# Nanobody variants against the Gcp-like domain-containing protein of Caldibacillus debilis

Target, the *Caldibacillus debilis* Gcp-like domain-containing protein: MNILAIDTSTEIMGIGLINGEKVLGEYMTNIKRTHSVRVLAAVRELLDDCRVTLPEINKVVVTSGPGSYTGLRIGITIAKTLAWTMNIPLSGVSTLQVMAASGGKNFGGFIAPVIDARRGNIYSGLYRWNAAGKPEPVLEDRHVSAKEWAERLSRYSEQILFLGYDAAKHEQTFAEVLGERALFGSLTDHLIRPAELARLGMEAPDADVHSFTPSYLRLAEAEAKWREKNG

Starting nanobody, numbered sequentially along the chain: EVKLVESGGGLVQPGGSLRLSCAASGFTYKTLLSGWYRQTPGKQRDLVADITVFGDTDYGDSVKGRFTISRDNTKNTVYLQMNSLKPEDTAVYYCARFLRISGRIELYWGQGTQVTVSS

Modelled complex:
């Protein structure tokens, strides 16, 4: 069973291919602006190198967000197109969950992946490895200020591993509130591994190819704020 | 045998408009992505616009708001409406398509059409 994964949710483009038990390949680049033509070309190259044809792919997995608006649209649109033309399942996986899986593998405390959302705000969630070998949400993905997030996380005694290239932008805020419990990943811990995306998506519920859209946590925040004011 | 033919290029004054067309012939394969790219001498081809089978579009930063990609599936043709043209839009414009052919993804290019924006 061959699972093709596509991630363009951040500045790094990632394409991955697994066959149930084996990572067949990963292609990751961190260059200026990712475009649909680059994603499709990368898919073609990876499939050629792995000697896998389009009809041999059984499922497409894509990061559903949070992330860059333009980047998410590109990855999701290409994933939908591939799933549609081959008439195969499509699944979305939280960008934050796959970040936790990629850099936080087997970490004993909590894992907090971070994507900058400007003006002191972030997209983040809180994860812990479960018995099934996946990062399980402890706190749901959200759009929140880094300061408010740090204060919320201070209620836990566990060590918290912060991941994502954007985590460094908020390091002082997290360290100031959490002290020695705030740990930060190294250079390669921040990469989204497309093979981890494929692995997580293998068991994920199938999406409707025609209706699948990005998860825009900022919109969820707006509704949450409205609910606080009105109810 | 897939062939892409661009038309609609030419000389236009700054602020003017052009509409490029890209017709595909001999074509029974599913299109995954259609696009317009441009190239000036000595530079790489840059994305101008693309459109997926679902109608989702993407634009290069320098043309967003001025250019519009569209398609007519009954004519197997992709269009680029170019408004508010500037001298820096001068380039050879290429039509491109990613197709599913024989279990593979294949990229086809047209021969290009010259667009010149000058007084």
């Amino acid at each position: 069973m061959n699972i093709l994964a596509i991630d363009t949710s951040t500045e790094i483009m990632g394409i991955g291919l697994i066959n149930g038990e084996k990572v067949l390949g990963e292609y990751m680049t961190n260059i200026k602006r990712t475009h649909s033509v680059r994603v499709l070309a990368a898919v073609r190259e990876l499939l050629d190198d792995c000697r896998v044809t389009l009809p041999e792919i059984n499922k497409v997995v894509v990061t559903s967000g949070p992330g860059s608006y333009t980047g998410l649209r590109i990855g999701i649109t290409i994933a939908k197109t591939l799933a549609w033309t081959m008439n195969i399942p499509l699944s979305g996986v939280s960008t934050l969950q796959v970040m936790a899986a990629s850099g936080g593998k087997n970490f004993g405390g909590f894992i907090a992946p971070v994507i900058d959302a400007r003006r002191g705000n972030i997209y983040s969630g809180l994860y812990r490895w479960n018995a099934a070998g996946k990062p399980e949400p402890v706190l749901e993905d959200r759009h929140v200020s880094a300061k408010e997030w740090a204060e919320r996380l201070s209620r836990y005694s566990e060590q918290i591993l912060f991941l994502g290239y954007d985590a460094a932008k908020h390091e002082q805020t997290f360290a100031e509130v959490l002290g020695e419990r705030a740990l930060f990943g190294s250079l390669t811990d921040h990469l989204i591994r497309p093979a981890e995306l494929a692995r997580l998506g293998m068991e994920a519920p199938d999406a409707d190819v025609h209706s699948f859209t990005p998860s825009y946590l900022r919109l969820a925040e707006a509704e949450a704020k409205w609910r606080e004011k009105n109810g | 045998e897939v062939k892409l033919v661009e038309s609609g290029g030419g000389l236009v004054q700054p602020g003017g408009s052009l509409r490029l067309s890209c017709a595909a012939s001999g074509f029974t394969y599913k299109t995954l992505l259609s696009g317009w790219y441009r190239q000036t001498p000595g530079k790489q081809r840059d994305l101008v616009a693309d459109i997926t089978v679902f109608g989702d579009t993407d634009y290069g930063d320098s043309v967003k708001g001025r250019f519009t990609i569209s398609r007519d599936n009954t004519k197997n043709t992709v269009y680029l409406q170019m408004n508010s043209l500037k001298p820096e839009d001068t380039a050879v414009y290429y039509c491109a398509r990613f197709l599913r052919i024989s279990g593979r993804i294949e990229l086809y290019w047209g021969q290009g059409t010259q667009v010149t924006v000058s007084s």

All structures and binding effects here are predictions, not measurements.

## 1. V53→D and T57→Q

The interface after V53→D and T57→Q is predicted to be far less stable. In the parent, CDR2's V53 rests against target T81 and W84, while T57 only grazes target R73. The mutant cannot be placed reliably. A charge beside the tryptophan may be responsible, though neither mutation is tested alone.

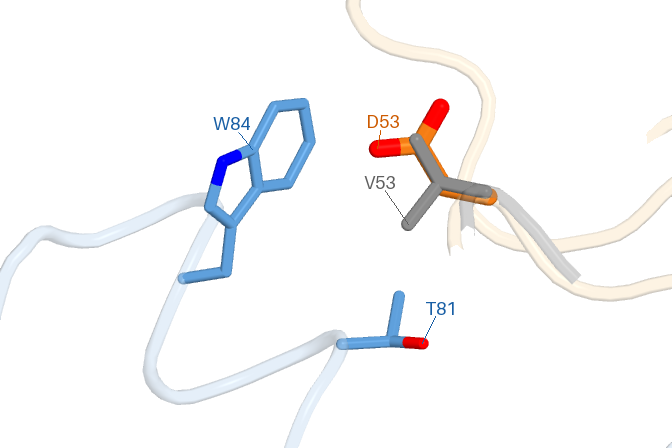
V53→D overlaid on the parent's pose, with the old side chain gray, the new one orange, and target T81 and W84 blue. Each close-up shows one of several predicted models, with close polar atoms joined by dashes; some don't hold up in repeat predictions, and the text doesn't count them.

## 2. D58→S and F98→E

Here's the takeaway for D58→S with F98→E: predicted binding deteriorates sharply. CDR2's D58 makes little contact, but CDR3's F98 covers target V37, L40 and A41. No dependable binding mode emerges, probably because burying glutamate on that nonpolar helix is costly.

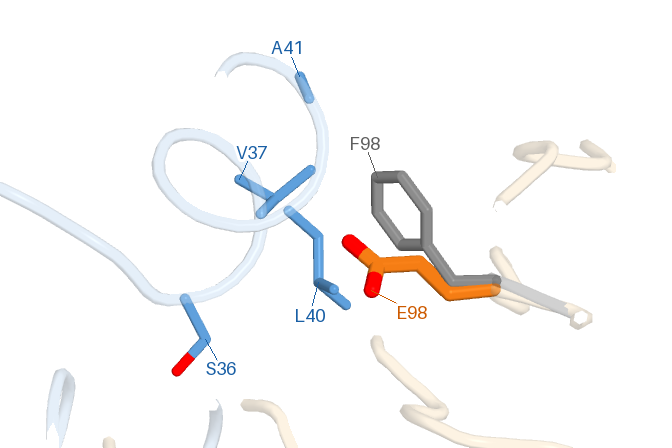
F98→E overlaid on the parent's pose, near target S36, V37, L40 and A41.

## 3. V53→T and F98→E

V53→T with F98→E is computed to be strongly unfavorable. Again the binder's placement is uncertain. Threonine roughly preserves valine's shape beside target T81 and W84, so suspicion falls on F98→E, shared with the previous mutant.

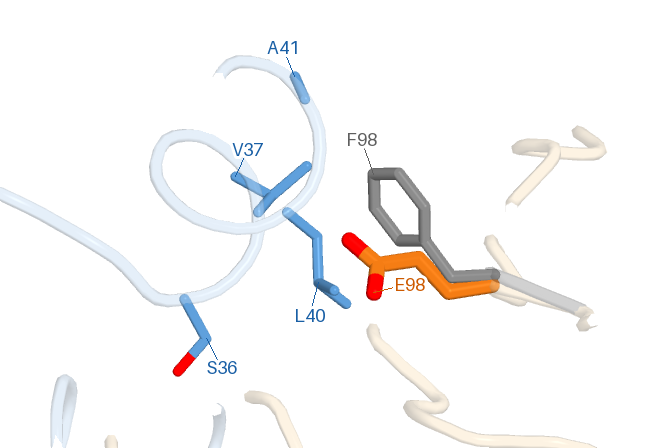
F98→E superimposed on the parent, beside target S36, V37, L40 and A41.

## 4. F54→L and D58→E

The F54→L, D58→E variant is predicted to bind more tightly than the parent. Binder L54 keeps target K80 and W84 but releases T81. The longer E58 reaches target H35 and I74 and hydrogen-bonds to S36's side chain and backbone. Those gains may outweigh losses elsewhere, including binder D56's hydrogen bond to target T77. Both mutations carry forward.

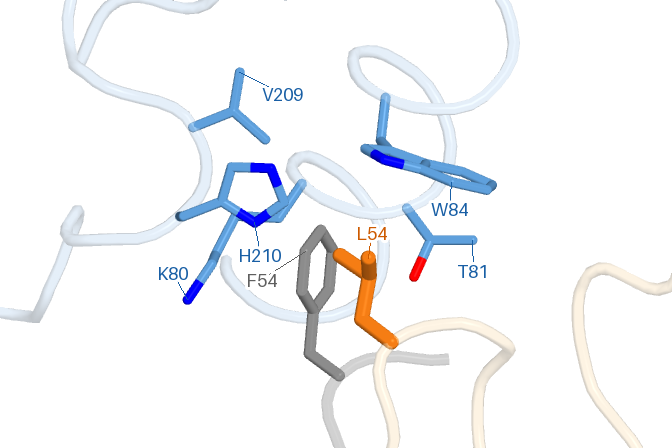
F54→L with target K80, T81, W84, V209 and H210.

## 5. D50→L and L54→E

Introduced into the binder, D50→L and L54→E severely compromise predicted affinity. The parent's D50 only brushes target S36 and V37, while its L54 lies against K80 and W84. With no reliable mutant structure, one guess is that glutamate cannot replace leucine's nonpolar contact, even with a lysine nearby.

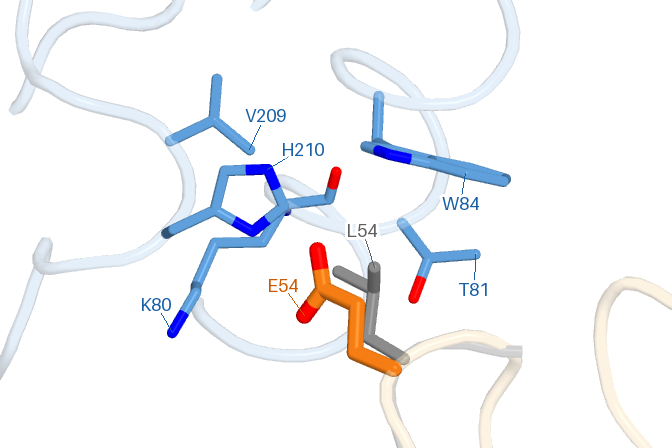
Binder L54→E overlaid on the parent's pose, near target K80, T81, W84, V209 and H210.

## 6. F98→M and R104→N

After F98→M and R104→N, the modelled interface is less stable. M98 retains target L40 but loses V37 and A41, suggesting that methionine covers the patch less well than a ring. Also in CDR3, N104 gives up the salt bridge to target D48. Either loss could matter.

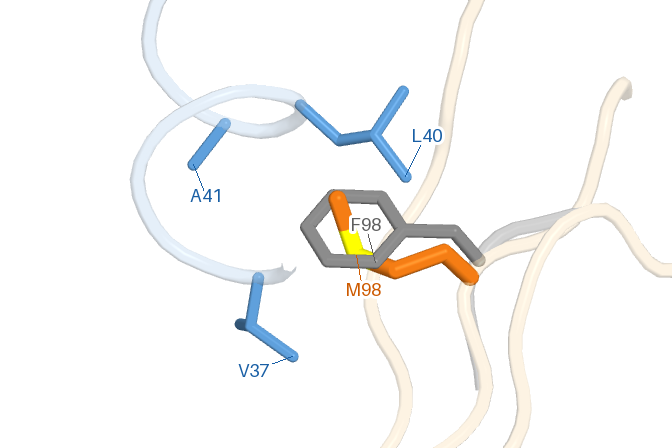
F98→M with target V37, L40 and A41.

## 7. K30→Q and L54→D

The takeaway for binder K30→Q with L54→D: expected binding deteriorates badly. The mutant finds no convincing orientation. CDR1's K30 only skims target T85 in the parent, so the likelier cause is another acid replacing leucine against target K80 and W84.

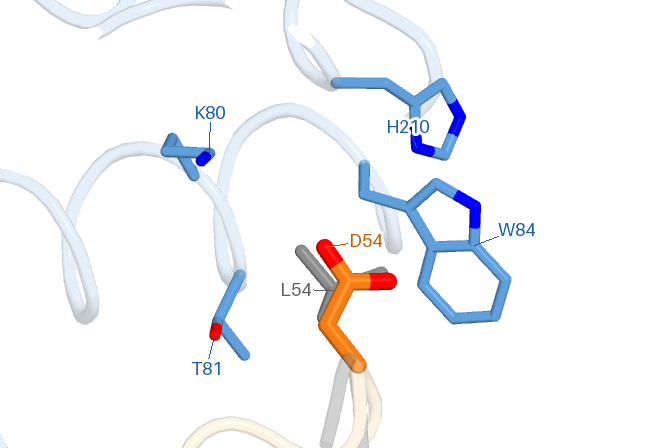
Binder L54→D overlaid on the parent's pose, near target K80, T81, W84 and H210.

## 8. E58→L and R100→L

Against this target, E58→L with R100→L is predicted to be favorable. L58 keeps target I74 but gives up H35 and the S36 hydrogen bonds. CDR3's L100 keeps target L54 but loses a hydrogen bond to T85's backbone. Meanwhile, binder D50 hydrogen-bonds to target S36, and binder D56 forms a salt bridge with target K80. The leucines plausibly suit their nonpolar partners while other residues supply polar contacts. This becomes the parent.

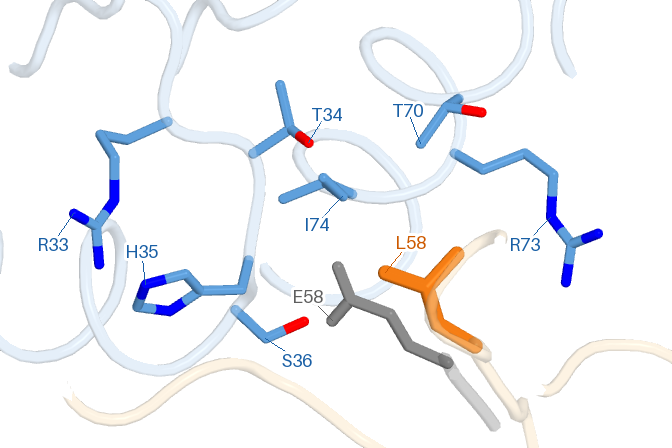
E58→L with target R33, T34, H35, S36, T70, R73 and I74.

## 9. V53→M and D56→Q

The V53→M, D56→Q variant is expected to bind less tightly than the parent. M53 still meets target W84, and Q56 still meets target T77. Neutral glutamine cannot keep the salt bridge to target K80, however, which may explain the decline.

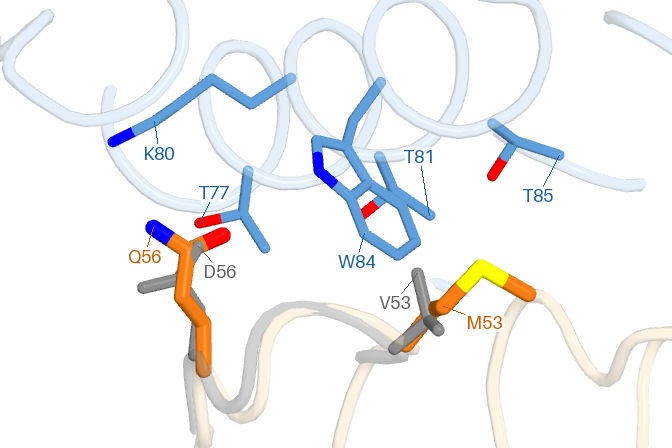
V53→M and D56→Q with target T77, K80, T81, W84 and T85.

## 10. L32→Y and D56→Y

Together, L32→Y and D56→Y give a greatly compromised computed affinity. CDR1's Y32 keeps target T85 and trades T81 for target L54 and L82. Y56 replaces the salt bridge to target K80 with packing and a hydrogen bond, and binder R104 ends up near the like-charged target R44. Poorer electrostatics or excess bulk may outweigh the added contacts.

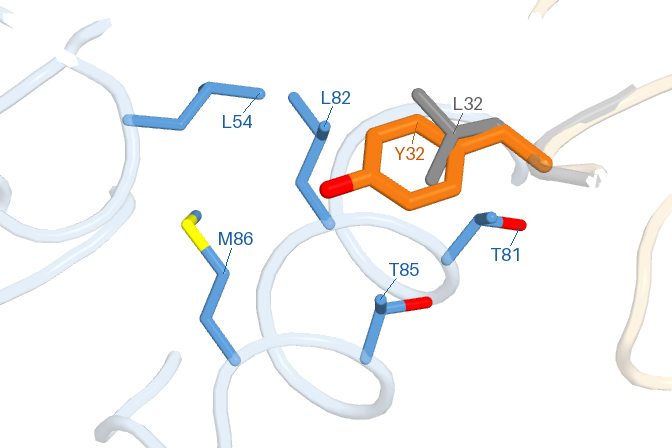
L32→Y with target L54, T81, L82, T85 and M86.

## 11. T52→H and G103→V

The interface after T52→H and G103→V is predicted to be about as stable as before. CDR2's H52 turns a marginal contact into hydrogen bonds with target S36 and T81. CDR3's V103 keeps the backbone hydrogen bond to target L54 and adds T53 and P55. These extra contacts bring no evident benefit, and the parent stays.

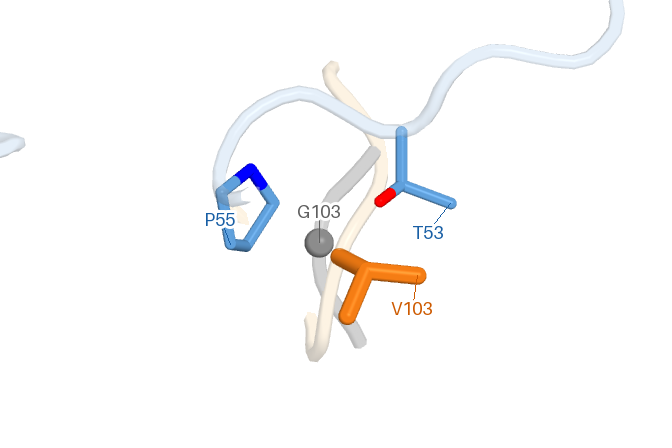
G103→V with target T53 and P55.

## 12. L54→V and T57→D

For binder L54→V with T57→D, the takeaway is that predicted binding deteriorates. The shorter V54 holds target W84 but no longer reaches K80. D57 preserves the backbone hydrogen bond to target R73, so lost packing is the more visible explanation.

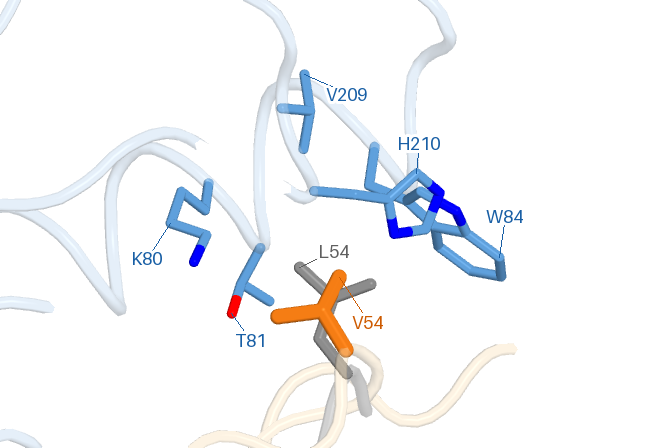
Binder L54→V with target K80, T81, W84, V209 and H210.

## 13. L58→K and R104→N

L58→K with R104→N is modelled as unfavorable. K58 still touches target I74, but brings a charge to a nonpolar contact. The salt bridges from binder R104 to target D48 and from binder D56 to target K80 both disappear. Any of these changes could contribute.

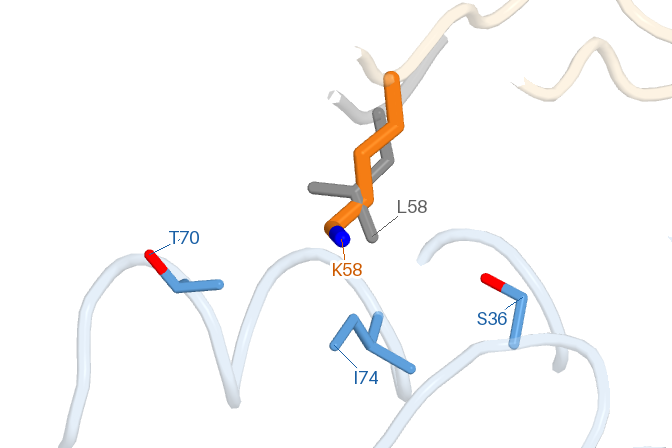
L58→K with target S36, T70 and I74.

## 14. T52→Q and G103→L

The T52→Q, G103→L variant is computed to bind less tightly than the parent. Q52 gains hydrogen bonds to target T77 and T81 and contacts I78. L103 retains the backbone bond to target L54 and adds P55. The contacts do not explain the decline.

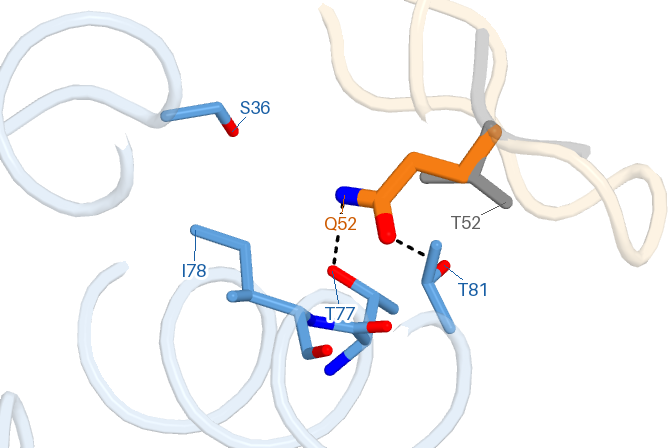
T52→Q with target S36, T77, I78 and T81.

## 15. V53→P and S102→N

Introduced into the binder, V53→P and S102→N improve predicted affinity. P53 keeps target W84 and adds T81, which binder L32 releases, while binder L33 regains target S36. Position 102 in CDR3 makes no lasting contact before or after. Proline may help by fitting the helix or stiffening CDR2, but its effect is not isolated. Both mutations carry forward.

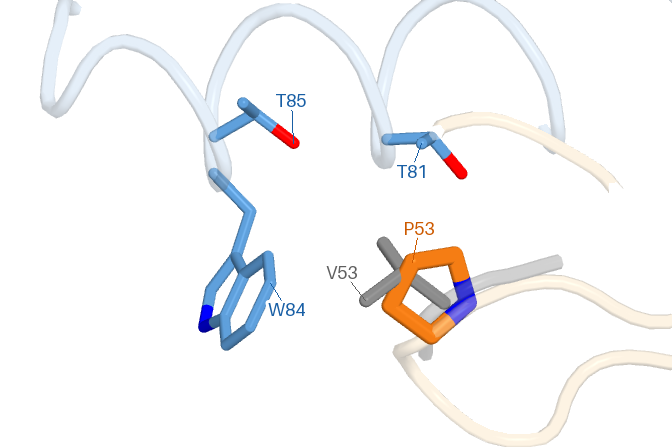
V53→P with target T81, W84 and T85.

## 16. K30→T and L32→D

After K30→T and L32→D, the predicted interface is far less stable. The parent's K30 is peripheral, but its L32 nestles against target L82 and T85. Neither replacement holds a contact, and binder T31's new contacts with target W84 and T85 apparently cannot compensate. Losing the leucine is the likelier cause.

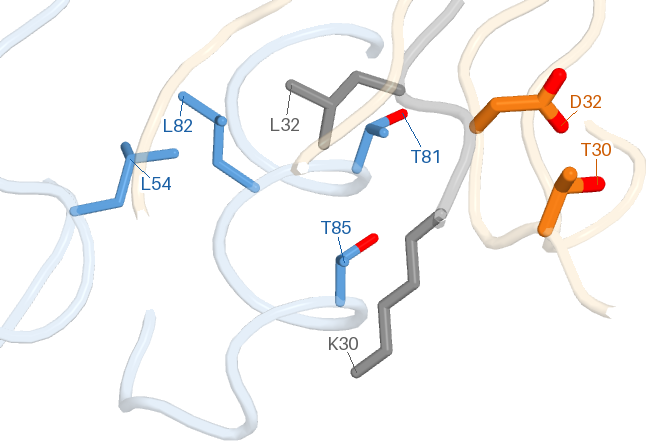
L32→D and K30→T with target L54, T81, L82 and T85.

## What this target wants from a binder

Mutant 15 ranks best, with predicted binding far better than the start's. It carries V53→P, F54→L, D58→L, R100→L and S102→N.

Its sequence: EVKLVESGGGLVQPGGSLRLSCAASGFTYKTLLSGWYRQTPGKQRDLVADITPLGDTLYGDSVKGRFTISRDNTKNTVYLQMNSLKPEDTAVYYCARFLLINGRIELYWGQGTQVTVSS

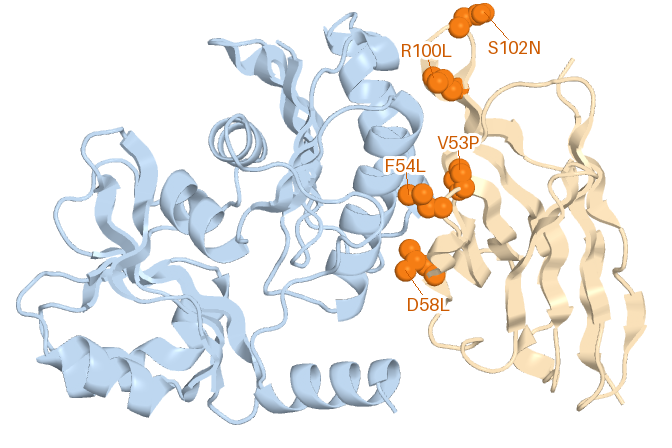
The final complex, with the target pale blue, the binder pale orange and side chains that differ from the start as orange spheres.

The predictions favor nonpolar side chains against the target's helices, although paired mutations leave individual roles inferred. Binder F98 and L33 cover the patch around target V37 and L40, with an aromatic ring preferred at 98. Binder P53 and L54 meet target W84, and binder L32 meets L82 and T85. Leucines at binder 58 and 100 suit target I74 and L54 respectively, and binder I105 also contacts target L54.

Around these, the predictions favor complementary polar groups: binder D56 opposite target K80, R104 opposite target D48, and D50 bonded to target S36. The backbone at binder 57 and 103 bonds to target R73 and L54.

They disfavor acids at binder 32, 53, 54 and 98, since every mutant carrying one ranks far worse. Mutants that lose the salt bridge to target K80 or D48 also fall behind. Enlarging binder 52 and 103 together adds contacts without improving predicted binding.